Mutating a minibinder against an orotidine 5'-phosphate decarboxylase domain-containing protein

The target was an orotidine 5'-phosphate decarboxylase domain-containing protein.

Target sequence: MIFLFWSIKKFNKLKSIKIMFEKNHGIIIACDVSIDKLEELVEKTYGIEGVVGYKIGANLAIEHGLREIAGKIKKYGLPVIYDHQKAGTDIPRMAEPFAKACKNSGIDSVIIFPQAGPKSELAFIEAIKNNGMIPMVGGEMTHEAYLIEDGGFIKDDAPSMMYEIAAKNNVEYFIIPGNKTEAIKKYHLLLTNMINEPKYCMPGIGRQGGEIEKVFSILRGYNAYAIIGSAIYGSDDIEKAARKFAKEAMEFE

Starting binder sequence: MTEDERLVVRAIRQAREVAEERGDSPYSPPILRVGRRLLRANGFSGFDDDEVAELIDEVADYAD

A model of the two together, with the target as the first chain:
Amino acid sequence: MIFLFWSIKKFNKLKSIKIMFEKNHGIIIACDVSIDKLEELVEKTYGIEGVVGYKIGANLAIEHGLREIAGKIKKYGLPVIYDHQKAGTDIPRMAEPFAKACKNSGIDSVIIFPQAGPKSELAFIEAIKNNGMIPMVGGEMTHEAYLIEDGGFIKDDAPSMMYEIAAKNNVEYFIIPGNKTEAIKKYHLLLTNMINEPKYCMPGIGRQGGEIEKVFSILRGYNAYAIIGSAIYGSDDIEKAARKFAKEAMEFE
Amino acid sequence: MTEDERLVVRAIRQAREVAEERGDSPYSPPILRVGRRLLRANGFSGFDDDEVAELIDEVADYAD
Repeated sequence: MIFLFWSIKKFNKLKSIKIMFEKNHGIIIACDVSIDKLEELVEKTYGIEGVVGYKIGANLAIEHGLREIAGKIKKYGLPVIYDHQKAGTDIPRMAEPFAKACKNSGIDSVIIFPQAGPKSELAFIEAIKNNGMIPMVGGEMTHEAYLIEDGGFIKDDAPSMMYEIAAKNNVEYFIIPGNKTEAIKKYHLLLTNMINEPKYCMPGIGRQGGEIEKVFSILRGYNAYAIIGSAIYGSDDIEKAARKFAKEAMEFE
Repeated sequence: MTEDERLVVRAIRQAREVAEERGDSPYSPPILRVGRRLLRANGFSGFDDDEVAELIDEVADYAD
């Protein structure tokens, strides 16, 4: 008892403001796998320096419940990011019950792609924050034919509008497509004109063609995290693949 | 024991449980990182590996 008090006081550690990630650069592992593969994936990667968190998709949540899935990660002390992107933005009144369910499941951060409009976007940002989680706001996705100009359904400036609304509402974390270099440059310019230190989480790195060195170089001086899926969990050696990407990301730390 | 001290003890004991479950030393770099992360999840940031190792020793001496 005396030594415990003395050790804490000796280290002069005080409770601090919650900071999402332990590093300014790193990788987030996308866990689009079965529950058995999730256990293996986390077990082989949690101890790697530069692995800063895990992203859980809707399929695992639907099949097993989000609380169970989050628990398998949180025991290692790493953040759990829930990505409900394709079904996670609803009418404004649904934001609070959704955010509460995520929080009660042990989620630390929620990704939204707020295509349902600005009132829905605002409601979800507020509900996530008010429940003690961190919103991460997307706009442009990684796949082809997303925007009208590329043969998709989404108005060409809608991603910019989503990012702008998020920036105006004290969102710090933005999801931008890591495989689309010109989009990265465009959104970086947009966001740095609005806020001092936007932070970037980028899917599309690995098998979708995004490369950490190229992407992080564009964002030099800013927090940047690569979201990497099948290039890790689909590799012959999960630990080796994760170490490789984590090492590449940490060159920018 | 204060609430802050209870949270620190809980974080360190959970890191030891991870070490035991995995058959690893509680002083191995991956487990020290787990300890740091669990401390941070409870609002205690800024610990290095040597400091976490010292906490592991002290919590072990606490007689479980």

All structures and binding outcomes described here were computed predictions, not measurements.

The first variant carried R40F, in the binder's second helix. R40 lay against target I19, F21 and E22 and hydrogen-bonded to the backbone of the first two. Predicted binding was improved. F40 gave up the hydrogen bonds but kept those neighbors and reached target L14, suggesting that this largely nonpolar patch suited an aromatic ring. The variant became the parent, the design on which further mutations were made.

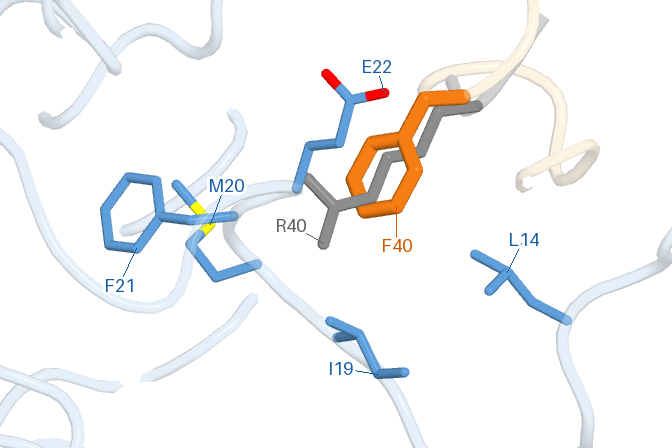
R40F with target L14, I19, M20, F21 and E22, showing the old side chain in gray, the new one in orange and target residues in blue. In every panel, a dashed line is a polar contact in that particular model; only those that persist from model to model count as bonds in the text.

Next, F47D in a binder loop was paired with E58A in the third helix. F47 rested on target F11, while E58 only grazed target F3. The predicted effect was strongly negative, and the binder could not be placed reliably on the target. Exchanging a hydrophobic contact for a charge was a plausible cause, although neither mutation was tested alone.

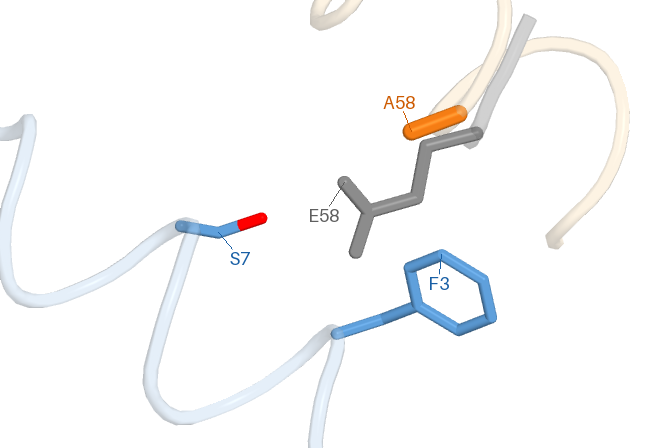
E58A with target F3 and S7, the variant superimposed on the parent's pose.

R37Y changed a second-helix arginine that hydrogen-bonded to the backbone of target Y46, I48 and V51 and lay along G77 and L78. This variant was expected to be a weaker binder and was dropped. Y37 still met target G77 and L78 but bonded only to the Y46 backbone. A rigid ring may have fitted between these loops less well than a flexible chain.

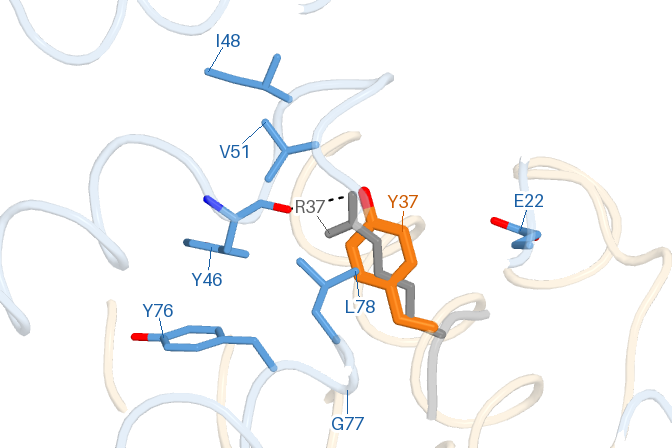
R37Y with target E22, Y46, I48, V51, Y76, G77 and L78.

In the same helix, V34W replaced a valine nestled against target Y46 and Y76. Predicted binding was sharply reduced. No dependable bound arrangement emerged, probably because the space beside the tyrosines could not hold tryptophan.

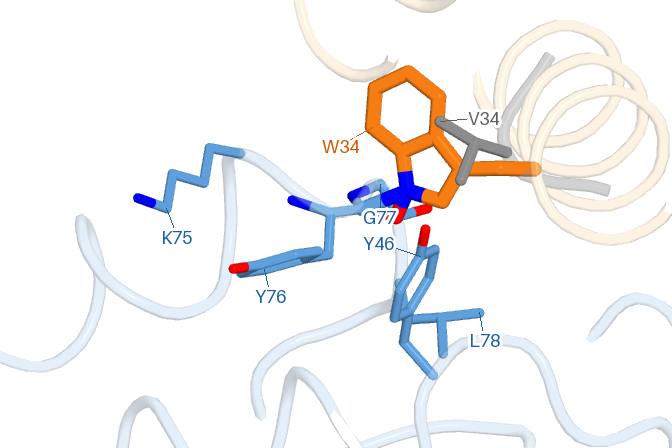
V34W with target Y46, K75, Y76, G77 and L78.

R22L altered the first helix, where R22 leaned on target Y46 and hydrogen-bonded to it. Predicted binding was essentially unchanged, so the parent stayed. L22 touched target E43 and Y46 without the hydrogen bond, which was apparently replaceable.

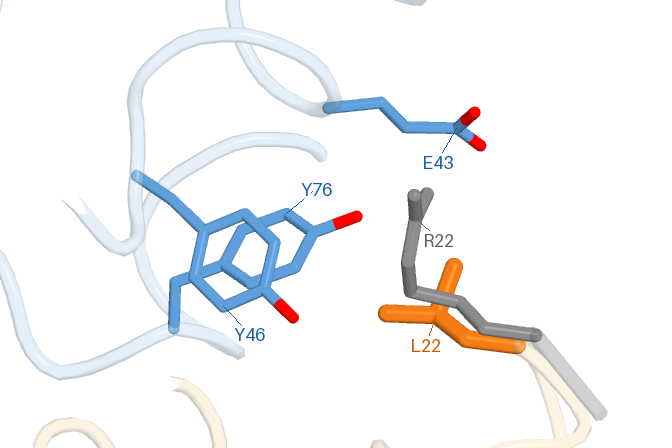
R22L with target E43, Y46 and Y76.

Another first-helix variant combined D4P and R22S. D4 formed a salt bridge with target K13, and R22 engaged target Y46. The predicted effect was about neutral, and neither mutation was kept. P4 had no lasting contact and S22 only brushed target Y46. New contacts elsewhere, including binder V18 with target Y46 and binder L38 with target Y76, may have offset the losses.

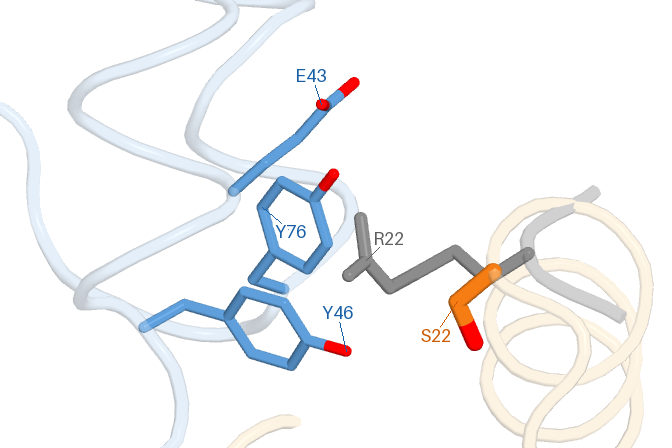
R22S with target E43, Y46 and Y76.

Q14L in the first helix came with R36N in the second. Q14 skimmed target K74 and K75, while R36 formed salt bridges with target E22 and E49, close to the like-charged K23. Predicted binding was reduced, and the pair was discarded. L14 found no steady partner, N36 hardly reached target E22, and binder R33 lost its salt bridge to target E49. Lost charge pairing was a likely cause, though Q14L may have contributed.

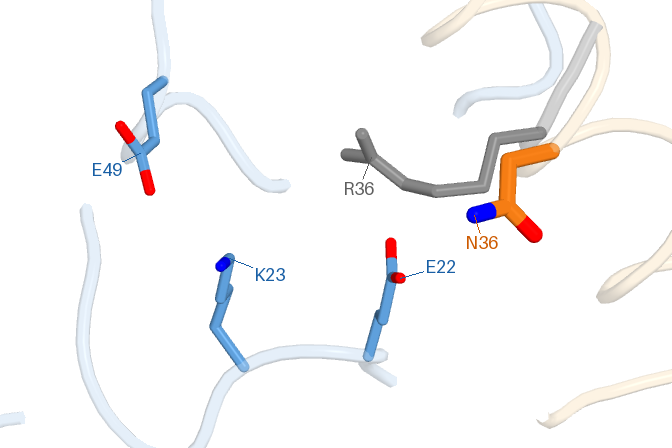
R36N with target E22, K23 and E49.

V34H returned to the binder valine beside target Y46 and Y76. The variant was expected to be a much weaker binder, and its position on the target was uncertain. Histidine is smaller and more polar than tryptophan, so the two results together suggested a need for a compact, nonpolar side chain.

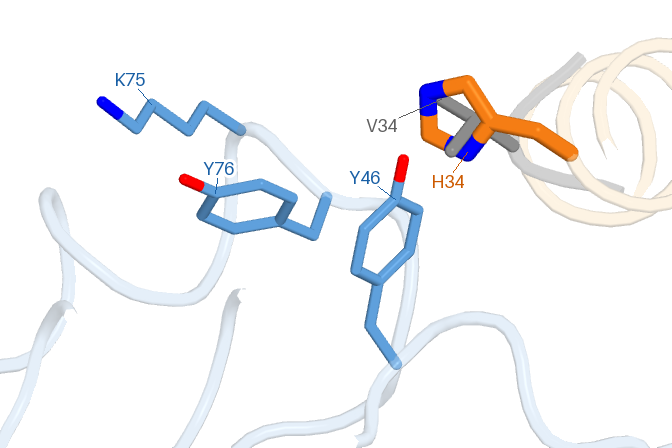
V34H with target Y46, K75 and Y76.

R37M revisited the arginine bonded to the backbone of target Y46, I48 and V51. Predicted binding stayed about level, and the parent kept R37. M37 lay against target E22, G77 and L78, while binder Q14 gained a hydrogen bond to the backbone of target K75. Since methionine made none of arginine's hydrogen bonds, tyrosine's earlier problem was more likely its shape.

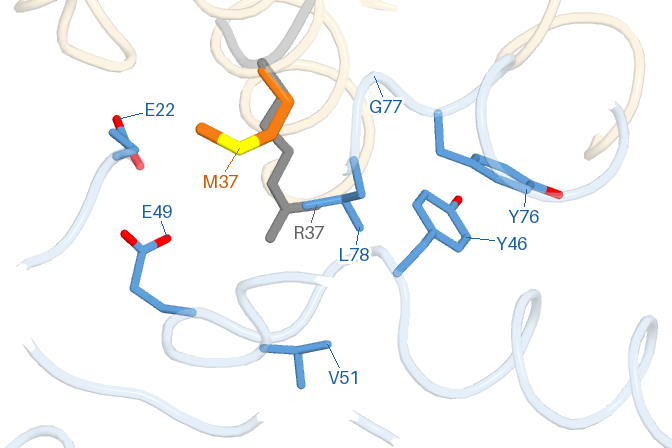
R37M with target E22, Y46, E49, V51, Y76, G77 and L78.

A41R in the second helix was tried with Y62I near the binder's C-terminus. Neither original residue had a steady target contact. The predicted effect was positive, and both mutations entered the parent. R41 reached target G77 and formed a salt bridge with D108, despite the nearby positive charge of target K74. I62 made no lasting contact, so the salt bridge was an appealing explanation, but this variant could not separate the two mutations.

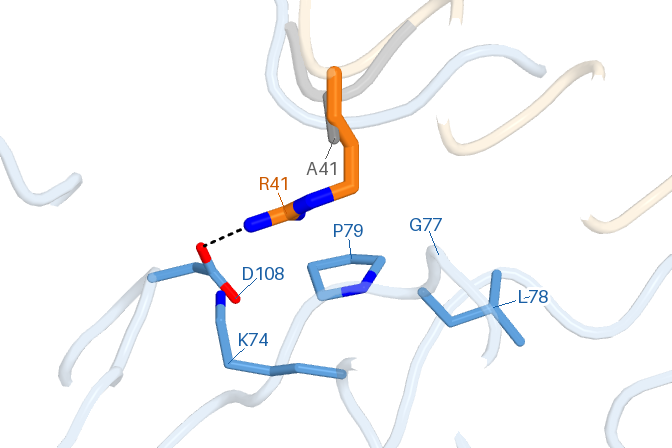
A41R with target K74, G77, L78, P79 and D108.

The next variant joined E21R in the first helix with L38R in the second. E21 formed a salt bridge with target K75, and L38 sat against target G77. Predicted binding was greatly reduced. R21 scarcely touched target K75, while R38 contacted it and hydrogen-bonded to the backbone of K74 and K75. Losing a salt bridge and adding positive charge beside these lysines probably outweighed the new bonds.

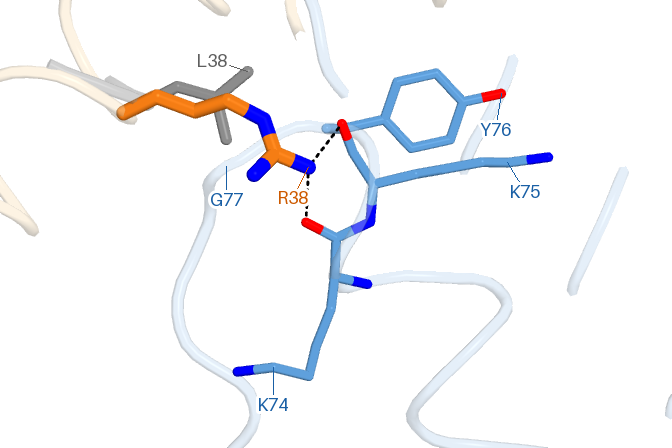
L38R with target K74, K75, Y76 and G77.

P30V and R33L were made together in the second helix. P30 touched target Y46, while R33 hydrogen-bonded to the backbone of target G47 and formed a salt bridge with E49. The variant was expected to be a stronger binder and became the parent. V30 stayed on target Y46, L33 lay against target G47 and E49, and binder R37 regained a backbone bond to target V51 that the previous parent had lost. Nonpolar packing or a more regular helix without proline could have explained the gain.

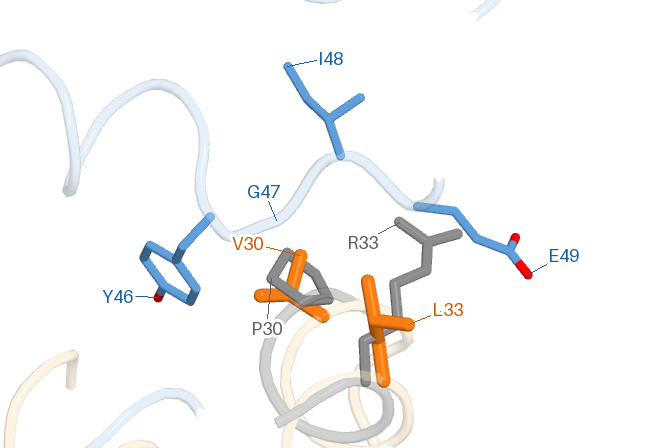
R33L and P30V with target Y46, G47, I48 and E49.

A60K changed a third-helix alanine with no stable target contact. It made little difference to predicted binding and was not retained. K60 found no partner either, consistent with a position outside the interface.

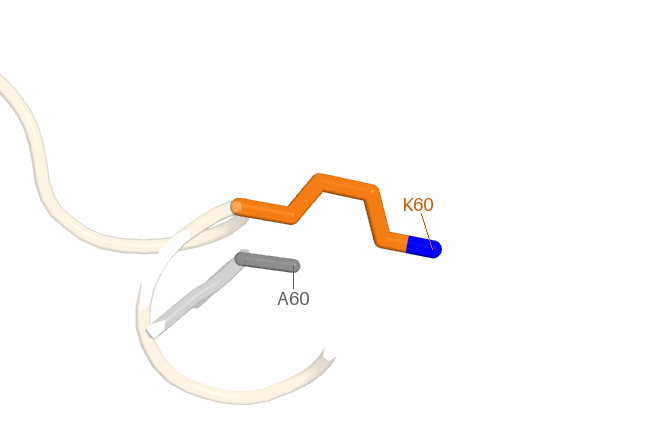
A60K, with no target residue near enough to draw.

Q14R was then combined with E58M. Binder Q14 lightly touched target K75, and E58 now contacted target L4 and hydrogen-bonded to S7. Predicted binding was about the same, leaving the parent in place. R14 remained marginal, while M58 met target I2 and F3, apparently trading one set of contacts for a comparable one.

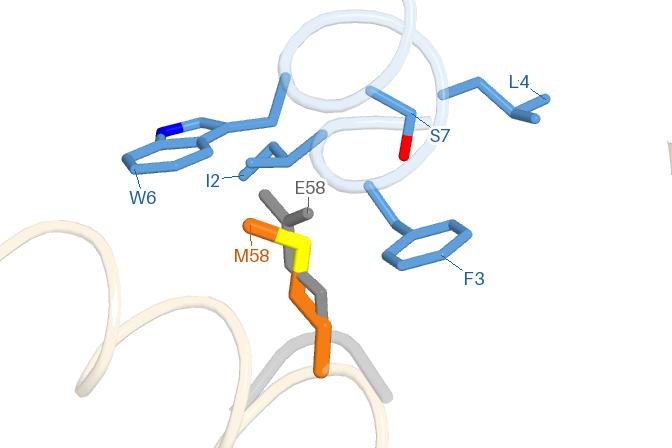
E58M with target I2, F3, L4, W6 and S7.

E5D shortened a first-helix side chain that rested on target I8. The predicted effect was roughly neutral, and E5 was kept. The binder shifted, with D5 touching target W6 and hydrogen-bonding to S7 and the I8 backbone. Binder F44 and E51 lost contact with target F11 and K10, respectively, which may have canceled the gains.

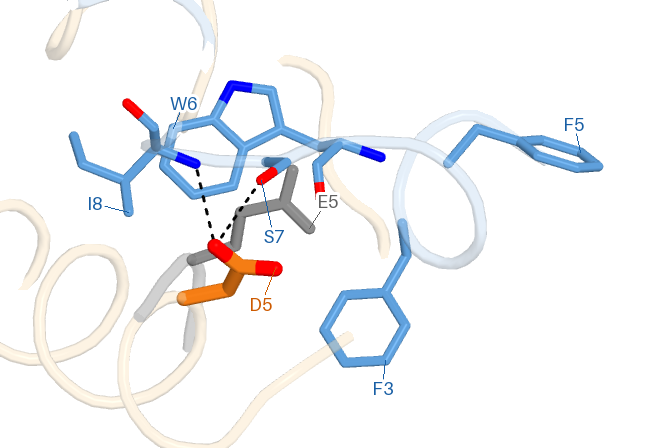
E5D with target F3, F5, W6, S7 and I8.

I62Y restored the binder's original tyrosine where isoleucine had by now come to touch target F3. Predicted binding was practically unchanged, and the parent kept I62. Y62 only grazed target F3. This tolerance suggested that A41R had supplied the earlier paired gain.

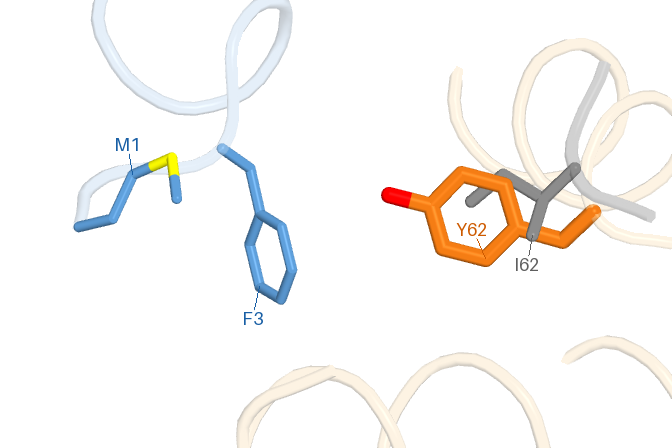
I62Y with target M1 and F3.

R22K exchanged the arginine that lay on target Y46 and hydrogen-bonded to it. Predicted binding improved, and the mutation was kept. K22 still touched target Y46, formed a salt bridge with E43, and both contacted and hydrogen-bonded to Y76. Since the leucine and serine variants had only matched arginine, the benefit probably came from where lysine placed its charge.

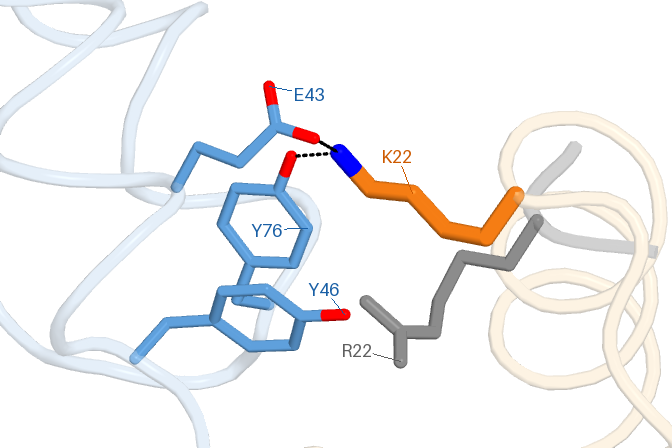
R22K with target E43, Y46 and Y76.

That variant was the best overall, carrying R22K, P30V, R33L, R40F, A41R and Y62I. Its predicted binding was far better than that of the starting design, and its interface was modelled with confidence.

Final binder sequence: MTEDERLVVRAIRQAREVAEEKGDSPYSPVILLVGRRLLFRNGFSGFDDDEVAELIDEVADIAD

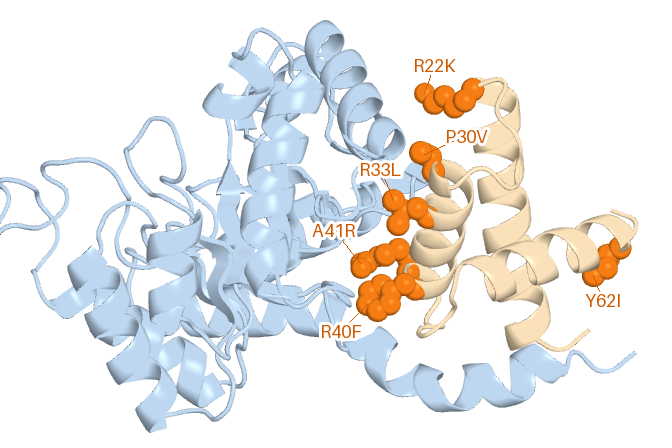
The final complex, with the target in pale blue, the binder in pale orange and side chains that differ from the start as orange spheres.

Against this target, the predictions favored an interface built on the binder's second helix. They called for a small nonpolar residue at 34 against target Y46 and Y76, a flexible arginine or methionine at 37 along target G77 and L78, an aromatic ring at 40 by target I19 and F21, and an arginine at 41 reaching target D108. Valine at 30 and leucine at 33 were favored as a pair. In the first helix, lysine at 22 best engaged target E43 and the two tyrosines. Paired mutations gave less direct support for keeping binder E21, R36, L38 and F47, whereas positions 5, 60 and 62 tolerated the changes tried. The predictions argued against rings at 34 or 37, added positive charge facing target K74 and K75, and probably an acidic residue at 47.